Substitutions in a minibinder against a DUF3016 domain-containing protein

The target is a DUF3016 domain-containing protein from Idiomarina.

Target sequence: MRVQGILGTVLLAFSFSALAGTAEVSWKDVDSYTDIRPADGLKDRYQQKVMDNLTEHFQSLAEKLPEEQKLEITVTDVDLTGRLEPTFGRSTSNFVRIVREIDFPRMEFDYRLVGSAGEVLKEGQANVKNMSFNYDGLASRVRRNDLYFEEEMLTEWFEETLLNQPDE

Starting binder sequence: GEFILNIFRDRNGGQVFVFRRDDDDDDDDEFIEIFAPPAESLEEFEELIEVLIPILRRIFPDISEDDIERLRRLLRQYGRALFPQALQ

Every structure and every effect on binding described here is a computed estimate, presumably a sensible one, and none has been measured.

The first mutant, I55→R + R58→H, is predicted to bind more weakly than the starting design. Both positions lie in the binder's first helix, where I55 rests against target E85 and I98, and R58 forms a salt bridge with E85 despite the nearby positive charge of target R83. The mutant cannot be placed reliably, so its contacts are unknown. Arginine probably suits the nonpolar I98 poorly, and a mostly neutral histidine is unlikely to keep the salt bridge.

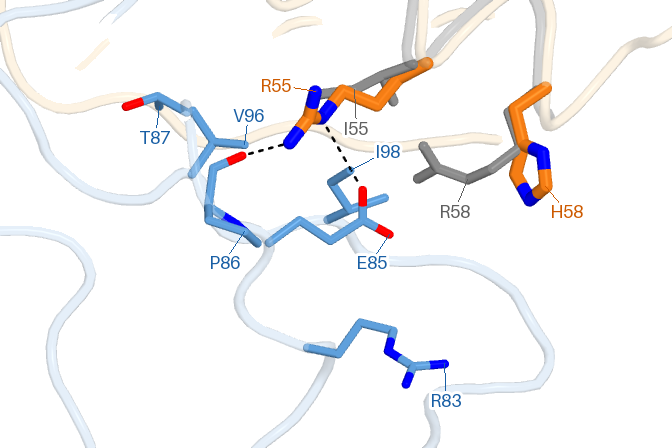
Binder substitutions I55→R + R58→H, with old side chains in gray, new ones in orange and target residues, including R83, E85 and I98, in blue. Each close-up shows one of several predicted models, with close polar atoms joined by dashes; the text counts only contacts that most of the models share.

With I32→M + I34→Q, the modelled interaction gets much weaker than that of the starting design. In the binder's third strand, I32 originally touches target R100 and I34 touches target V96. No dependable pose emerges for the mutant. This strand pairs with the target through backbone hydrogen bonds, so losing strand-favoring isoleucines may loosen it, and polar glutamine is a doubtful partner for valine.

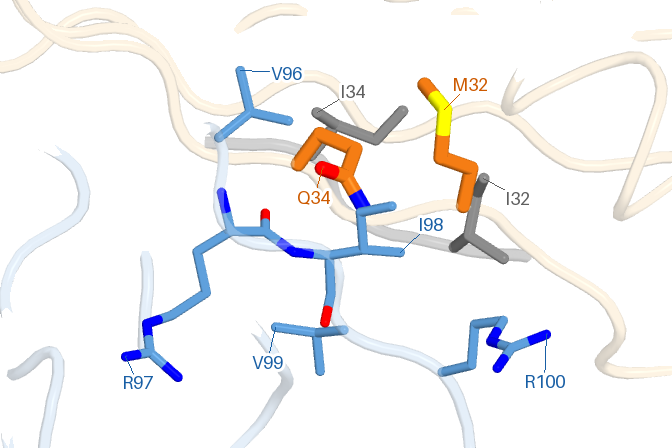
I32→M + I34→Q overlaid on the starting pose, beside target V96 through R100.

I34→V + P37→D is predicted to be very damaging. Binder P37 sits in the loop after the third strand, against target A39, D40 and S93. Where the mutant would sit is uncertain, but aspartate could repel D40 while giving up proline's rigidity. The shorter valine at binder position 34 may also reach target V96 less well.

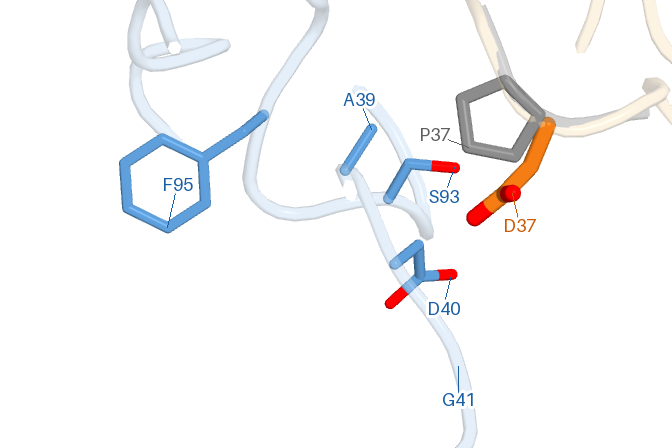
P37→D overlaid on the starting pose, near target A39, D40 and S93.

The mutant E33→W + I55→M is predicted to bind far more weakly than the starting design. Binder E33, in the third strand, makes a backbone hydrogen bond with target V99, touches V99 and L138, and forms a salt bridge with R141. The new contacts cannot be read with confidence. Tryptophan may be too bulky where the strands pair, or flexible methionine may replace I55 poorly against target I98.

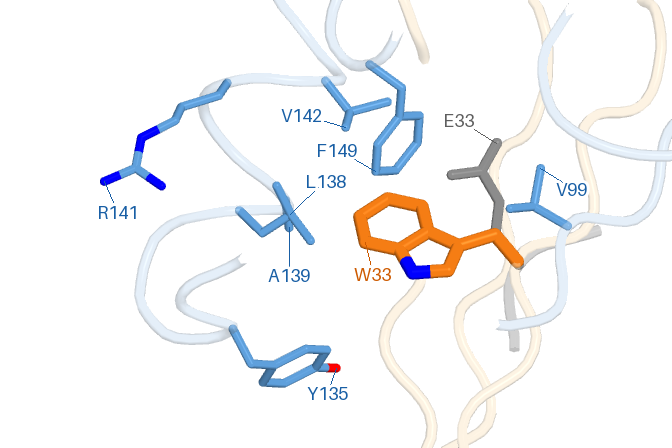
E33→W among target V99, L138 and R141.

V51→T + I55→E makes the modelled interaction much weaker. On the binder's first helix, V51 lies against target T87 and R90, and I55 against E85 and I98. The mutant finds no convincing placement. Both substitutions make a nonpolar face more polar, and glutamate would bring a negative charge next to target E85, a plausible source of repulsion.

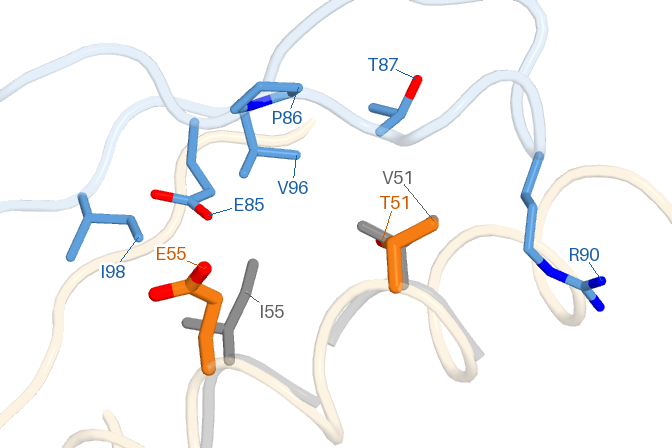
V51→T + I55→E overlaid on the starting pose, with target E85, T87, R90 and I98.

N6→V + F35→L is predicted to be harmful. Binder N6, in the first strand, only grazes target Y135, whereas F35, in the third, contacts target A39 and shares a backbone hydrogen bond with R97. The mutant's pose is unresolved. Leucine could make the same backbone bond, so the missing ring is a reasonable suspect, though the effect of N6→V cannot be separated.

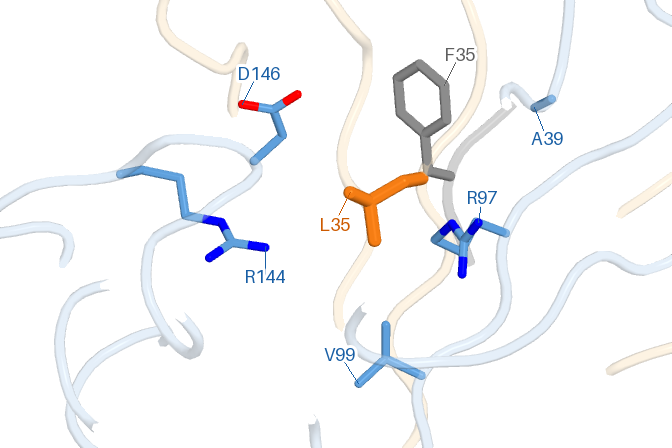
F35→L near target A39, R97 and V99.

With D10→N + N12→D, the binder is predicted to bind more tightly than the starting design. Binder N12, in a loop, hardly reaches target K49, but the new aspartate forms a salt bridge with that lysine. Position 10, in the first strand, has no consistent target contact before or after, while binder E33 gains packing against target R141. The new charge pair is the likeliest explanation, although neither substitution is tested alone. Both are carried forward in what becomes the best design so far.

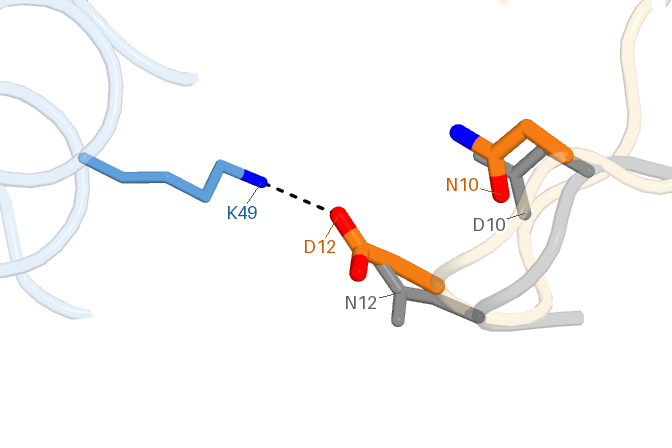
D10→N + N12→D shown with target K49.

Against this new best, F8→L + F31→D is predicted to be severely damaging. Binder F8, in the first strand, lies on target V142 and R143, and F31, in the third, nestles against target F133, N134, Y135 and L138. There is no trustworthy pose for the mutant. Removing both rings probably costs much nonpolar contact, and burying a charged aspartate in a largely hydrophobic patch is usually unfavorable.

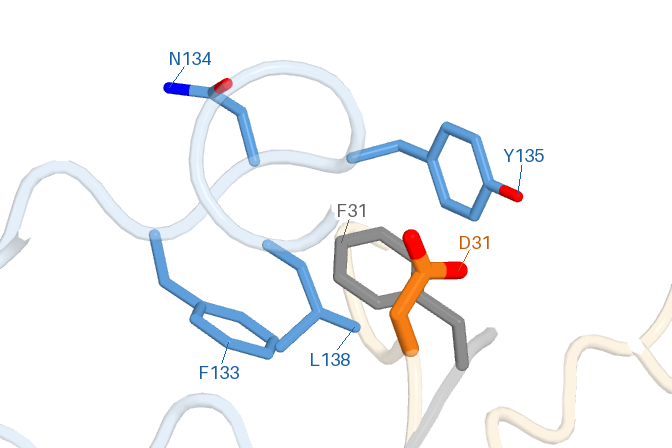
F31→D overlaid on the earlier pose, against target F133, N134, Y135 and L138.

The modelled interaction gets far weaker with F35→N + E50→W. In the best design so far, binder F35 touches target A39 and R97 and bonds to the R97 backbone, while E50, in the first helix, merely brushes target R90. The mutant's contacts are uncertain. As with leucine earlier, losing the ring at position 35 may be the problem, although the large tryptophan could also interfere.

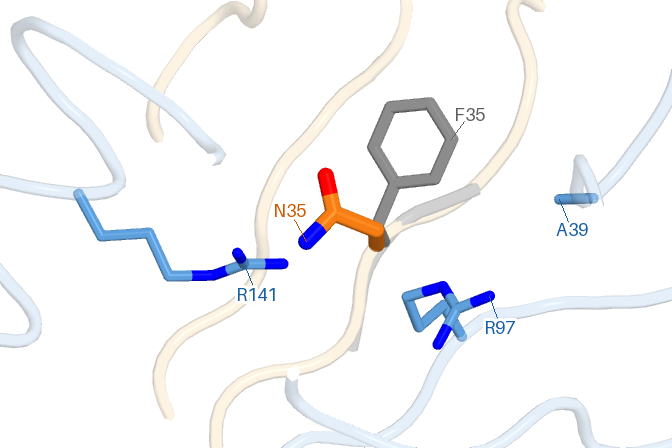
F35→N overlaid on the earlier pose, with target A39, R97 and R141.

V18→I + I55→L is predicted to bind more weakly than the best design so far. In the binder's second strand, isoleucine keeps the contact of V18 with target L138 and adds Y135. In the helix, leucine keeps target E85 but loses I98. Elsewhere, binder F31 trades target Y135 for E101 and binder I32 gains target I98, while binder E33 and P37 lose their packing against target R141 and A39, respectively. Even similar side chains seem able to shift the fit, suggesting that shape matters as well as hydrophobicity.

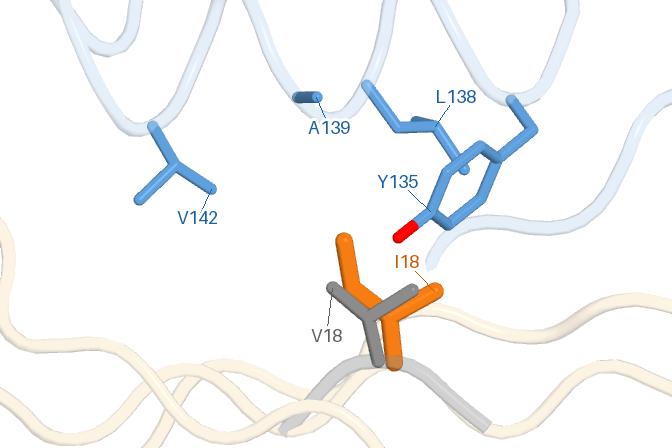
V18→I beside target Y135, L138, A139 and V142.

F31→D + I32→V is predicted to be very harmful. It removes the binder's ring from the target patch around Y135 and L138 and shortens the side chain touching target R100. No reliable complex is obtained. Aspartate again seems the more disruptive substitution, but valine may contribute.

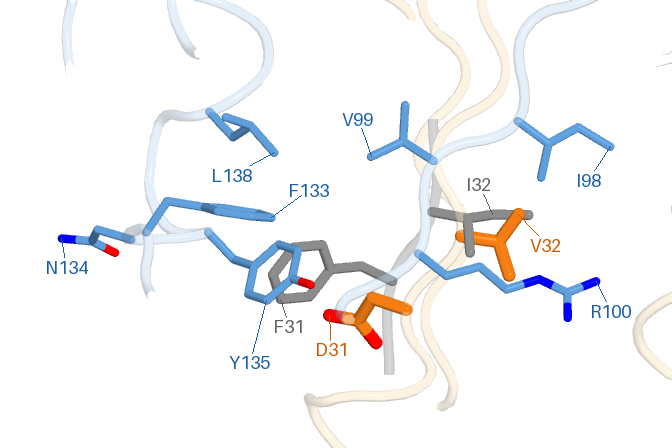
F31→D + I32→V with target R100, F133, Y135 and L138.

For F31→M + A36→E, predicted binding is much weaker. Binder A36, at the end of the third strand, has only a glancing contact with target V96, and the mutant cannot be positioned with confidence. Methionine is nonpolar but lacks the broad, flat surface that binder F31 offers target F133 and Y135. That may matter, as may the new charge near V96.

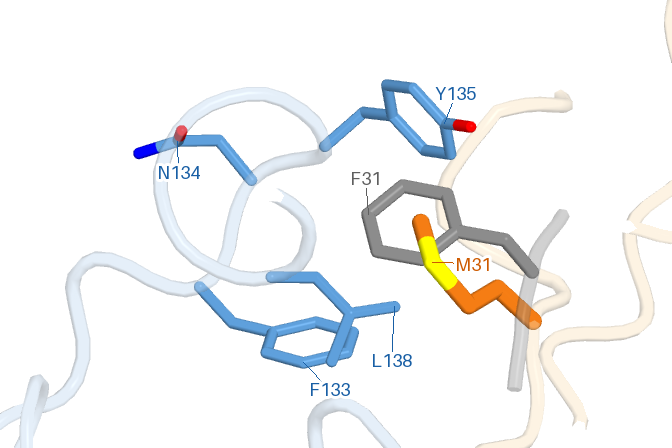
F31→M overlaid on the earlier pose, near target F133, Y135 and L138.

F31→D + E44→D greatly weakens the modelled interaction. Binder E44, in the first helix, touches target T92, and aspartate would keep its charge with less reach. The new contacts are again unknown. F31→D has now fared badly with three different partners, which suggests that the target patch around Y135 and L138 disfavors a small charged residue.

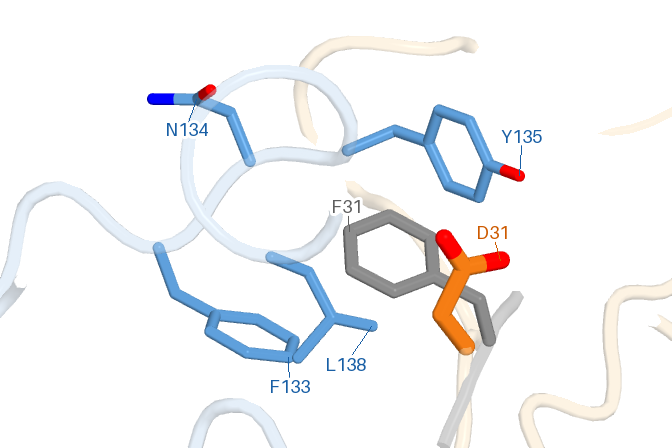
F31→D superimposed on the earlier pose, with target F133, N134, Y135 and L138.

F31→W + E33→V is predicted to be advantageous. The binder's tryptophan keeps target Y135 and L138, leaves F133 and N134, and reaches V99, R100, E101 and F149. Valine gives up the side-chain contacts of E33, including the salt bridge with target R141, but retains the backbone hydrogen bond with V99. The larger ring plausibly ties separate parts of the target surface together, while valine may steady the strand and leave the ring room.

Other contacts shift too. Binder N6 and F8 gain target A139, and binder D12 comes near the like-charged target D146. Binder V16, F35 and E44 lose target V142, A39 and T92, respectively. The gain belongs to the pair of substitutions, and both join the best design so far.

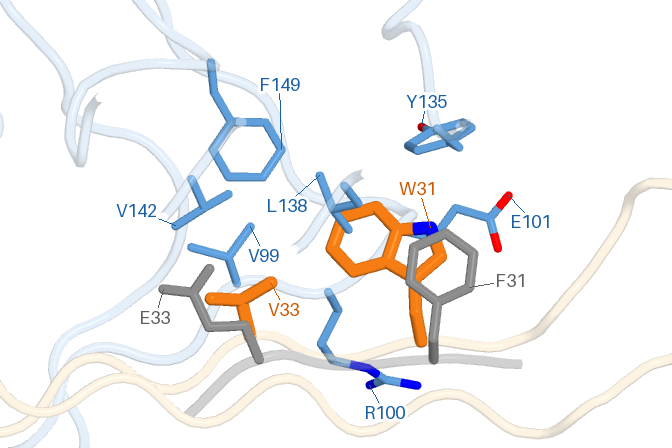
F31→W + E33→V among target V99, E101, Y135, L138 and F149.

From there, W31→Y + P54→E is predicted to bind far more weakly. Tyrosine holds on to target Y135 and L138 but loses V99, R100, E101 and F149. Binder position 54, in the first helix, only skims target R90 with either residue. Binder F35 also loses its packing against target R97, and new contacts from binder R11, I34 and E44 to target R144, I98 and T92, respectively, evidently do not compensate. An aromatic ring alone may be insufficient here without tryptophan's reach, though P54→E could share the blame.

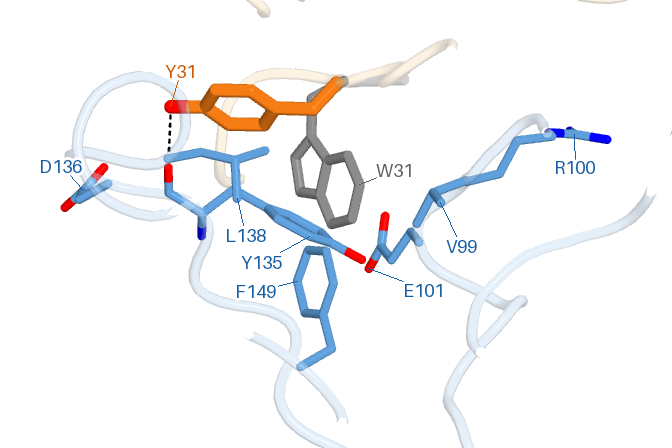
W31→Y with target V99, E101, Y135, L138 and F149.

With I32→L + E47→Q, the modelled interaction gets stronger than that of the best design so far. Binder I32 by now rests on target I98 and R100, whereas leucine makes only faint contact with I98, V99 and R100. Binder position 47, in the first helix, stays at the fringe of target R90, S91 and T92. These contacts do not explain the gain. Both substitutions are kept.

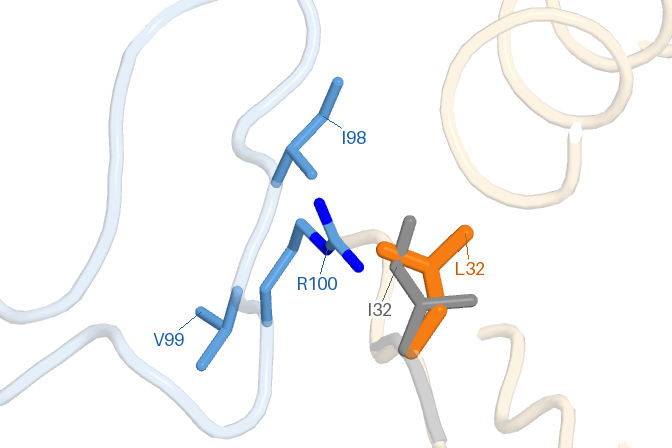
I32→L beside target I98, V99 and R100.

The best design overall carries D10→N + N12→D + F31→W + I32→L + E33→V + E47→Q. It is predicted to bind far more tightly than the starting design, with a confidently modelled interface.

Final binder sequence: GEFILNIFRNRDGGQVFVFRRDDDDDDDDEWLVIFAPPAESLEEFEQLIEVLIPILRRIFPDISEDDIERLRRLLRQYGRALFPQALQ

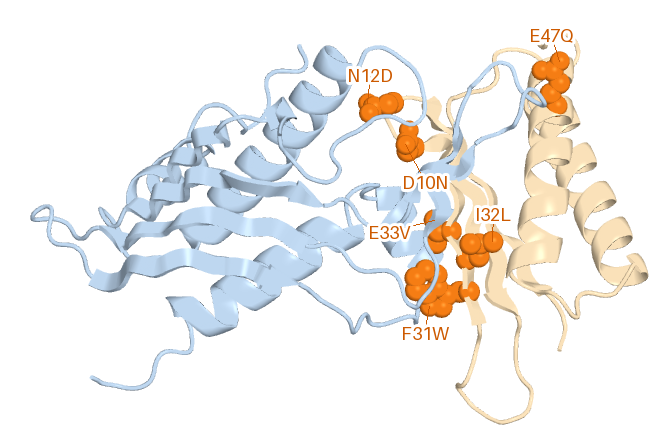
The whole final complex, with the target in pale blue, the binder in pale orange and side chains that differ from the start as orange spheres.

The predictions favor a binder whose third strand pairs with the target backbone, position 33 with target V99 and position 35 with target R97. Along that strand they favor tryptophan at 31, spanning target V99 through E101 and the Y135, L138 and F149 patch, together with a compact valine at 33. Isoleucine at 34 covers target V96, phenylalanine at 35 ends up against target R97, V99, V142 and D146, and proline at 37 meets target A39, D40 and S93.

Around this core, the favored binder helix offers branched nonpolar residues, V51 to target T87 and R90 and I55 to target E85 and I98, plus a positive R58 for target E85. Elsewhere, binder F8 lies on target A139, V142 and R143, an acidic residue at 12 pairs with target K49, and binder N10 forms a hydrogen bond with target D146 in the final model.

Because every mutant carries two substitutions, advice on single positions remains an inference. With that caution, the predictions argue against smaller or charged residues at binder position 31, loss of the rings at 8 and 35, bulk at 33, a shorter or polar residue at 34, an acid at 37, and replacing I55, whether with a charged residue or a differently shaped nonpolar one.